Researcher: Which surface of the target does the binder cover?

Modeller: A patch of helices and loops on a helix-turn-helix transcriptional regulator from Bacillales, mixing charged side chains with leucines, prolines and tyrosines. A 91-residue minibinder lies across it with its second and third helices. All structures and effects here are computed predictions, assessed at the interface rather than measured.

Researcher: The target sequence is: MIKREHTPLEKLYSHLEEESPGKRIRKARLDKNLYLYELAELAGLTPEEISHIERGFVKIPKPKTVKKLAKVLSKPIWYLGCYDKLPEKTIGQKLKKARLYHAHTLSDAAKYLGVNERSIRNWEKDARKPLPDNLKKLEKYFGVLK

The starting binder is: MKDLEKVEKKYKVMEELIEEAKKFKFTPEEEKIFNLLINAYYKNKKEFEEIKKIEDEKEKRKLARNLSLEMNYLIDDLVKLLKSLEEREKQ

Modelled complex:
């Protein structure tokens, strides 16, 4: 076993500490026996960026960063981003959750769905209800949540 | 050079945290945790001594940089232990 280990407190409490992106990313990295610099090289990030995320200084990593890490760590995007914990009771909540599962920015989602970005924002706020044609597109988009 | 200096500075921080923690009387569970952290501290120091022996300056700096970043997790644990001890004392 090489020098990439959980700390003593992490070993004692690891089952209680998987509630943040940083904790999930650190666990996944250590499970693969990767140094910070090795993960950084493979993911196209810096070791400092990864350390800041793992330690909780970056609470909400950017979707593109989560996607890069998910590819290297062989984990679902939703797992590393903790997106599984997001609510999906309203159409707006479900849209935001699905968008993050796709690792989409608002701009990415707008391009993907063929709508303007303002529509995405309004729907995610539950400020407007999608018209039937757009609702059909959204239902397909929500398929990533299954 | 800077990466090695960062490691040395972090040892001073760890030593200060260790000395602060020693001021408390440990429960058996706290003593177990403290001893594990002390063992991790000495393993870290041994690794640094090996890194200093590396002839390739680029490799030495890369590993020292990584060690410095990994030390932050151990420092975080020492801080958590100290805070837990302080909170217990208030109760």
């Amino acid at each position: 076993m090489i020098k990439r280990e959980h700390t003593p407190l992490e070993k004692l409490y690891s089952h209680l500490e998987e509630e943040s992106p940083g904790k999930r990313i650190r666990k996944a990295r250590l499970d693969k026996n990767l140094y910070l610099y090795e993960l950084a090289e493979l993911a196209g990030l810096t070791p400092e960026e990864i350390s800041h995320i793992e330690r909780g200084f970056v609470k909400i990593p950017k979707p593109k960063t989560v996607k890069k890490l998910a590819k290297v760590l062989s984990k679902p995007i939703w797992y590393l981003g903790c997106y599984d914990k997001l609510p999906e009771k309203t159409i707006g909540q479900k849209l935001k959750k699905a968008r993050l599962y796709h690792a989409h920015t608002l701009s990415d989602a707008a391009k993907y769905l063929g709508v303007n970005e303002r529509s995405i924002r309004n729907w995610e706020k539950d400020a407007r209800k999608p018209l039937p044609d757009n609702l059909k597109k959204l239902e397909k988009y929500f398929g990533v949540l299954k | 050079m800077k990466d090695l200096e960062k490691v040395e500075k972090k040892y001073k921080v760890m030593e200060e945290l260790i000395e602060e923690a020693k001021k408390f009387k440990f429960t058996p569970e706290e003593e177990k945790i403290f001893n594990l952290l002390i063992n991790a501290y000495y393993k870290n120091k041994k690794e640094f001594e090996e890194i200093k022996k590396i002839e390739d300056e680029k490799e030495k700096r890369k590993l020292a940089r990584n060690l410095s970043l990994e030390m932050n997790y151990l420092i975080d644990d020492l801080v958590k232990l100290l805070k837990s001890l302080e909170e217990r004392e208030k109760q």

Each mutant is built on the best design so far and compared with it. True or false: p.Glu70Arg/p.Asp77Glu/p.Lys80Ala binds less tightly than the start.

Modeller: True, it is predicted to bind far less tightly. Originally, binder Glu70 forms salt bridges with target Arg26 and Arg29, binder Asp77 hydrogen-bonds to target Thr7 and the Leu9 backbone, and binder Lys80 rests on that leucine. The mutant cannot be placed reliably. An arginine facing arginines may be repelled, but no swap is isolated.

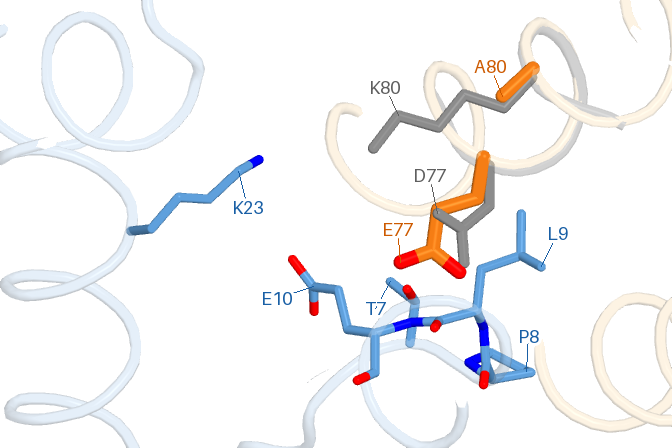
The p.Asp77Glu/p.Lys80Ala swaps on the earlier pose, with old side chains gray, new ones orange and target residues, including Thr7, Leu9 and Lys23, blue. These views use one predicted model apiece and draw its polar contacts as dashes; the text counts only contacts that most of the models share.

Researcher: Does p.Glu47Arg/p.Glu70Ala/p.Asp76Ser raise, lower or preserve binding?

Modeller: It lowers predicted binding sharply, leaving no dependable pose. Binder Glu47 only grazes target Lys3 beforehand, but binder Glu70 and Asp76 pair with target arginines, the latter with Arg55. Removing these acids probably spoils the charge match.

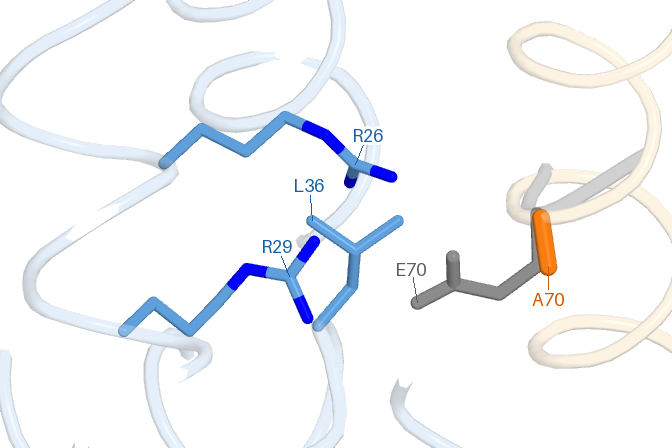
The p.Glu70Ala swap on the earlier pose, with target Arg26, Arg29 and Leu36.

Researcher: Describe how p.Lys23Gln binds compared with the starting design.

Modeller: It is predicted to bind more tightly, and is carried forward. Binder position 23, in the first helix, has no stable target contact as either lysine or glutamine, so the contacts don't explain the gain.

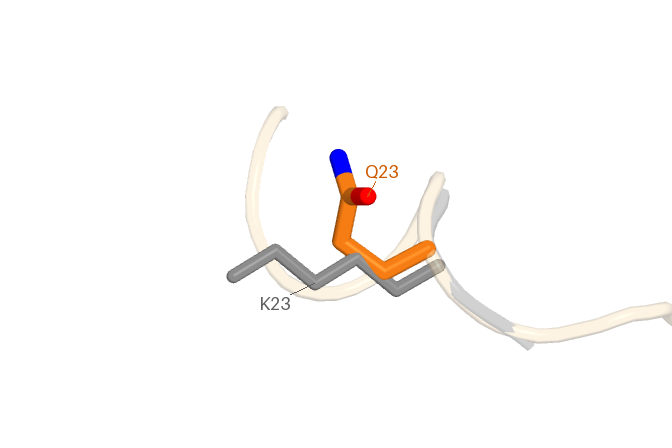
The p.Lys23Gln swap, with no target residue near enough to draw.

Researcher: I only have budget for mutants that improve binding. Does p.Lys62Tyr/p.Arg65Tyr/p.Asp77Lys qualify?

Modeller: It doesn't; predicted binding falls steeply. Binder Lys62 and Arg65 lie against target Tyr37 and Pro47 and pair with target Glu41 and Glu48, respectively. Tyrosines cannot supply those charges, and lysine cannot accept hydrogen bonds as binder Asp77 can. Any of this may contribute, though the mutant's placement is uncertain.

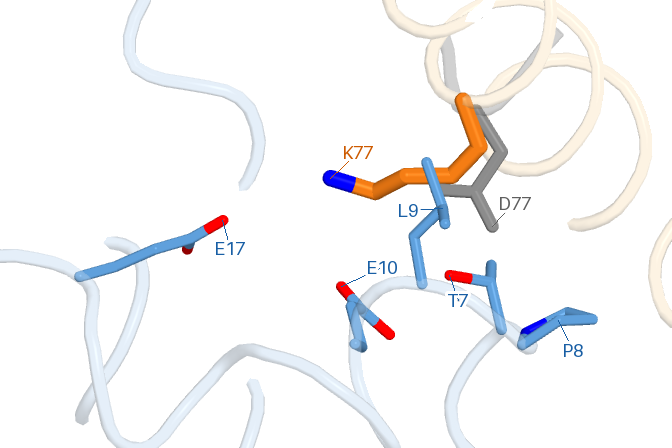
The p.Asp77Lys swap on the earlier pose, with target Thr7, Pro8 and Leu9.

Researcher: True or false: p.Glu29Leu/p.Glu47Leu/p.Lys62Arg binds less tightly than the best design so far.

Modeller: True, its modelled binding is weaker. Binder position 29 loses its hydrogen bond to target Tyr13, and binder Arg62 keeps target Tyr37 but lacks the Glu41 salt bridge. Binder position 47 now touches target Met1 as well as Ile2. Target Tyr37 also loses its contact with binder Leu63 and its backbone hydrogen bond with binder Asn66. The combined losses plausibly outweigh the added packing.

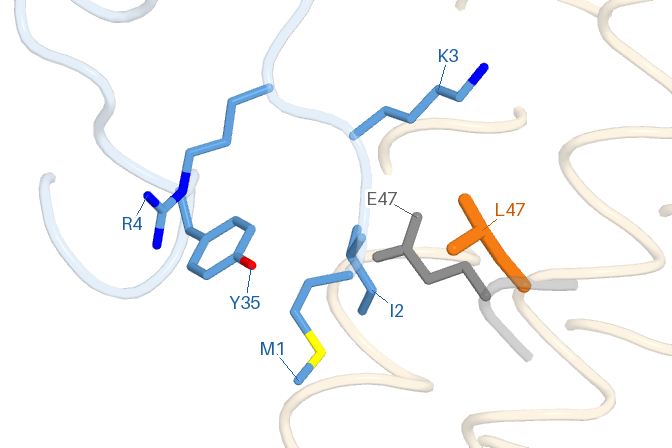
The p.Glu47Leu swap, with target Met1, Ile2, Lys3 and Arg4.

Researcher: Indicate whether p.Ile33Trp/p.Asn66Ile/p.Tyr73Lys raises, lowers or preserves binding.

Modeller: It lowers computed binding greatly. Beforehand, binder Ile33 touches target Leu9 and Tyr13, and binder Asn66 hydrogen-bonds to the target backbone at Leu36 and Tyr37. Binder Tyr73 nestles against target Arg26, Glu54 and Arg55, hydrogen-bonding to the glutamate. No trustworthy pose emerges, so crowding by tryptophan, lost hydrogen bonds and repulsion of lysine all remain possible causes.

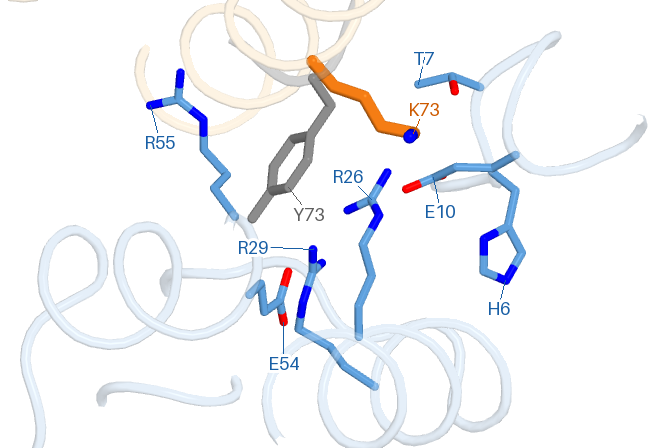
The p.Tyr73Lys swap on the earlier pose, with target Arg26, Glu54 and Arg55.

Researcher: How does p.Leu37Ala/p.Glu47Gln/p.Tyr73Ser compare with the best design so far?

Modeller: It is expected to bind much more weakly, and its position on the target is unresolved. Binder Leu37 normally covers target Pro8, and binder Glu47 touches target Ile2. Alanine and serine are probably too small to replace the leucine and the tyrosine ring, though the glutamine may also contribute.

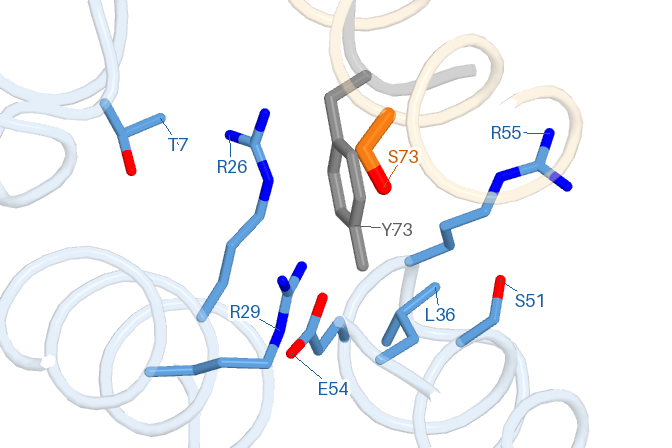
The p.Tyr73Ser swap, with target Arg26, Glu54 and Arg55.

Researcher: If I pay only for improved binding, does p.Glu29Asp/p.Glu70Arg/p.Asn72Asp qualify?

Modeller: It doesn't; predicted binding drops a long way, with no credible pose. Binder Glu70 again becomes positive beside target Arg26 and Arg29, a likely source of repulsion. But the swaps also shorten binder Glu29, which reaches target Tyr13, and replace binder Asn72, which touches target Arg55, so the blame cannot be assigned.

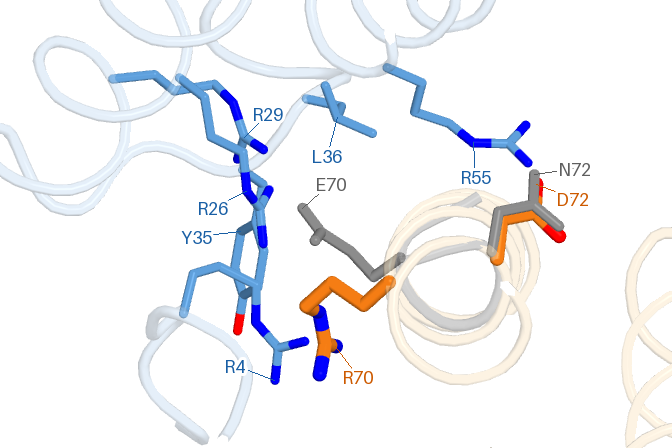
The p.Glu70Arg/p.Asn72Asp swaps on the earlier pose, with target Arg26, Arg29 and Arg55.

Researcher: True or false: p.Asp77Val binds less tightly than the best design so far.

Modeller: True, the prediction is weaker binding. Valine's side chain cannot make aspartate's hydrogen bonds to target Thr7 and the Leu9 backbone, and it meets target Leu12 instead. The binder shifts: its Leu69 gains target Ser51, while its Ile33 and Leu37 leave target Leu9, Tyr13 and Pro8. This suggests the aspartate helps hold the binder in register.

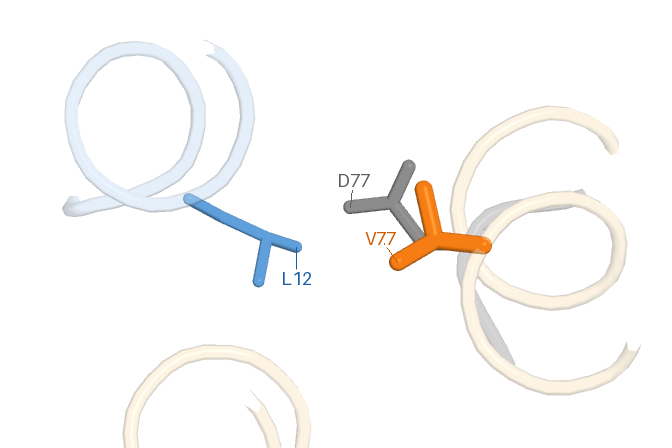
The p.Asp77Val swap beside target Leu12, with the old binder laid onto the new pose.

Researcher: Does p.Glu70Asp raise, lower or preserve binding?

Modeller: It lowers predicted binding. The salt bridges to target Arg26 and Arg29 and the packing against target Leu36 disappear, and the aspartate merely brushes target Lys3. The charge is the same but the side chain is one carbon shorter, so reach appears to matter.

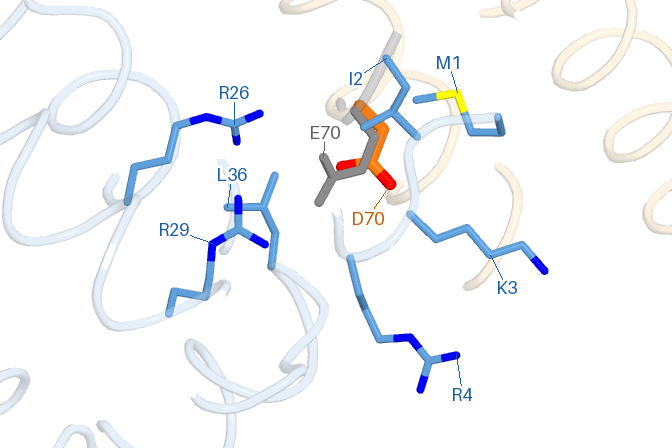
The p.Glu70Asp swap, with target Lys3, Arg26, Arg29 and Leu36.

Researcher: Describe how p.Lys80Ser binds relative to the best design so far.

Modeller: Far more weakly, as modelled. Binder Lys80 lies against target Leu9, which serine scarcely reaches, and binder Asp77 loses its hydrogen bond to that leucine's backbone. Lysine's long hydrocarbon stem probably provides nonpolar packing and steadies the neighbouring bond.

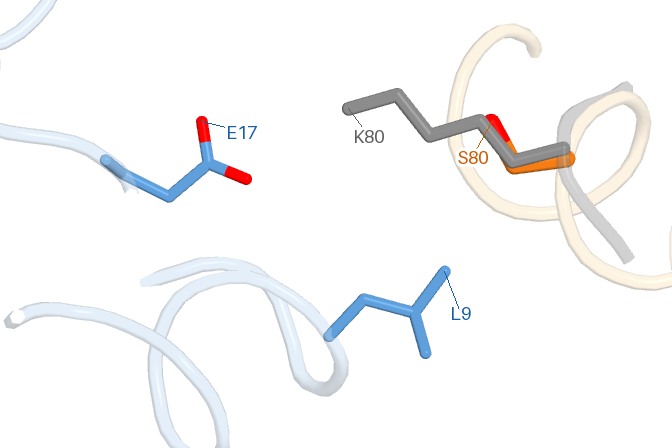
The p.Lys80Ser swap, with target Leu9 and Glu17.

Researcher: My budget covers only gains in binding. Does p.Lys53Ala/p.Glu59Leu/p.Leu63Arg qualify?

Modeller: It qualifies; predicted binding goes up, and all three swaps are carried forward. Where binder Leu63 touches target Tyr37, arginine lies against both Tyr35 and Tyr37 and hydrogen-bonds to Tyr35. Binder Leu59 just grazes target Tyr37, binder position 53 has no lasting contact either way, and binder Glu47 leaves target Ile2. Arginine's flat, hydrogen-donating tip suits tyrosines and may explain the gain, but it is never tried alone.

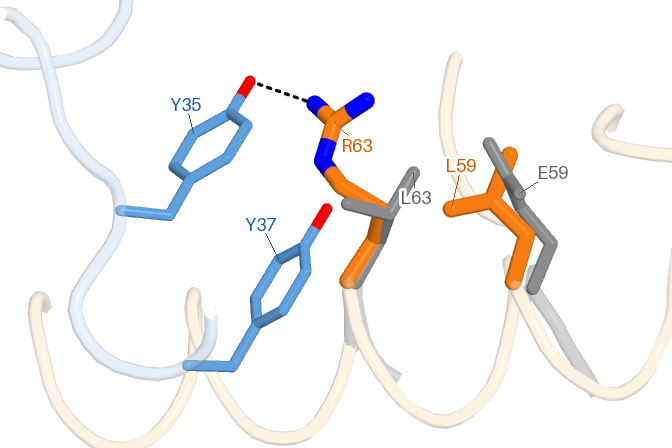
The p.Glu59Leu/p.Leu63Arg swaps, with target Tyr35 and Tyr37.

Researcher: True or false: p.Asn39Glu/p.Asn72Asp/p.Tyr73Gly binds less tightly than that design.

Modeller: True, its computed binding is far weaker. Glycine gives up binder Tyr73's packing and its hydrogen bond to target Glu54. Binder Asp72 gains a salt bridge to target Arg55, and binder Glu39 newly touches target Pro8. The pose moves, taking binder Leu36 from target Pro8 to Lys11 and Leu12, and binder Ile33 and Leu37 off target Tyr13 and Pro8. The new contacts seem unable to offset these losses.

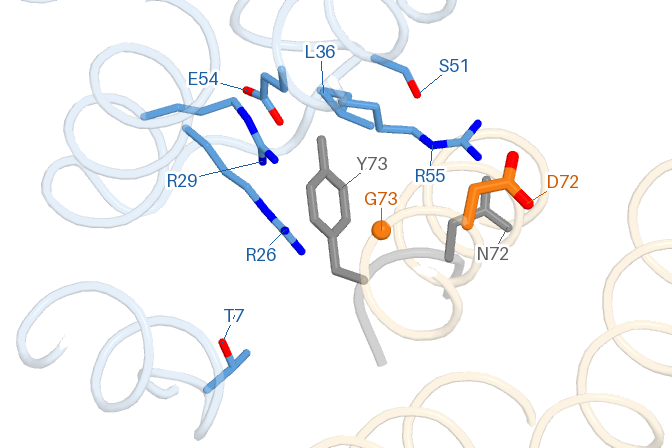
The p.Asn72Asp/p.Tyr73Gly swaps, with target Arg26, Glu54 and Arg55.

Researcher: Indicate whether p.Lys62Phe/p.Leu69Lys/p.Tyr73Phe raises, lowers or preserves binding.

Modeller: It lowers predicted binding severely, and the binder cannot be positioned with confidence. Binder Leu69 sits against target Leu36, Pro47 and Glu48, where lysine may bury a charge. The phenylalanines remove the charge that pairs with target Glu41 and the hydroxyl suited to target Glu54. These possible costs cannot be separated.

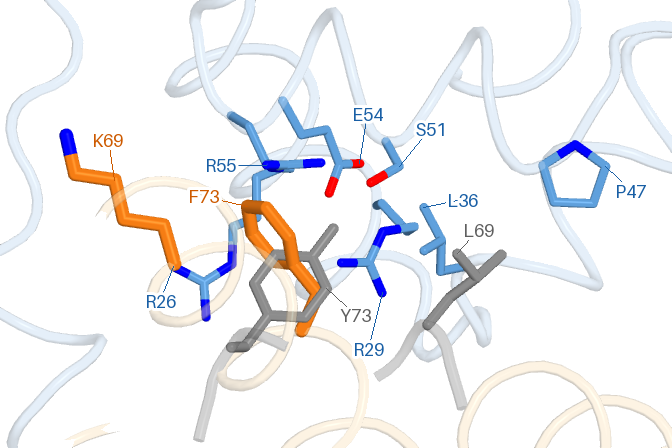
The p.Leu69Lys/p.Tyr73Phe swaps, with target Leu36, Pro47, Glu54 and Arg55.

Researcher: How does p.Glu47Gln alone compare with the best design so far?

Modeller: It is predicted to bind much more weakly. In the current design, binder Glu47 forms a salt bridge with target Arg4, whereas glutamine only skims target Ile2 and Lys3. Binder Glu70 also loses target Arg4, and binder Arg63 loses target Tyr37. Since the size hardly changes, the missing charge is the likely cause.

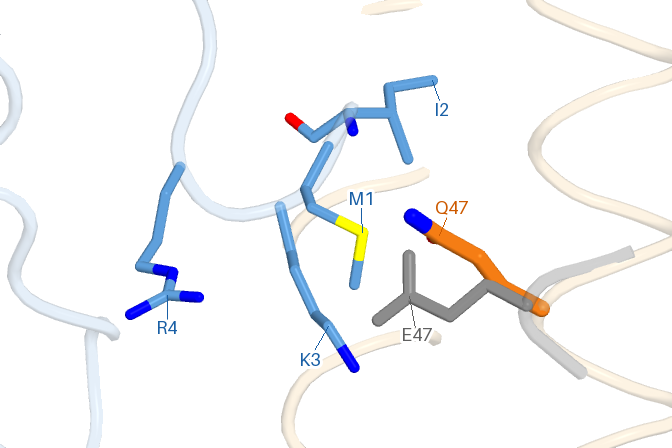
The p.Glu47Gln swap, with target Ile2, Lys3 and Arg4.

Researcher: Does p.Leu37Met qualify for a budget reserved for improved binding?

Modeller: It doesn't; modelled binding goes far down. Methionine keeps leucine's contact with target Pro8 and adds target Leu9, but binder Lys80 loses that leucine and binder Glu70 loses target Arg4. The longer side chain may displace its neighbour, although the contacts hardly explain so large a drop.

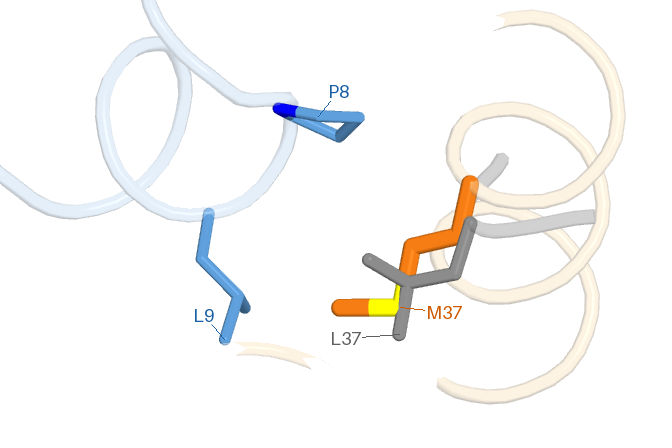
The p.Leu37Met swap, with target Pro8 and Leu9.

Researcher: Which design is best overall?

Modeller: The one carrying p.Lys23Gln/p.Lys53Ala/p.Glu59Leu/p.Leu63Arg. It is predicted to bind far better than the start, with a confidently modelled interface.

Its sequence is: MKDLEKVEKKYKVMEELIEEAKQFKFTPEEEKIFNLLINAYYKNKKEFEEIKAIEDEKLKRKRARNLSLEMNYLIDDLVKLLKSLEEREKQ

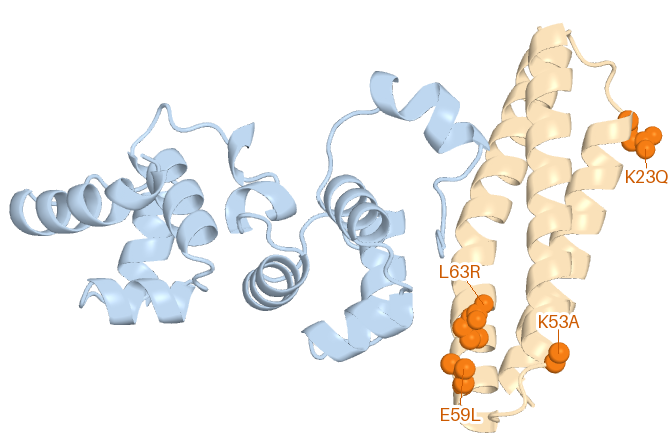
The whole final complex, with the target pale blue, the binder pale orange and side chains that differ from the start as orange spheres.

Researcher: What does this target want from a binder?

Modeller: The predictions favor acids placed precisely: binder Glu70 reaching target Arg26 and Arg29, binder Glu47 pairing with target Arg4, and binder Asp77 hydrogen-bonding to target Thr7 and Leu9. They also favor binder Leu37 and the long Lys80 side chain over target Pro8 and Leu9. Single swaps support each of these, as well as binder Gln23, whose benefit is unexplained.

With less certainty, because the swaps come in groups, they favor binder Tyr73 beside target Glu54, nonpolar binder Leu69, binder Asn66 against the target backbone, positive binder Lys62 and Arg65 facing the target's glutamates, and binder Arg63 on its tyrosines. They argue against shortening, neutralizing or reversing those key acids, trimming binder positions 73 or 80, and putting methionine at binder position 37.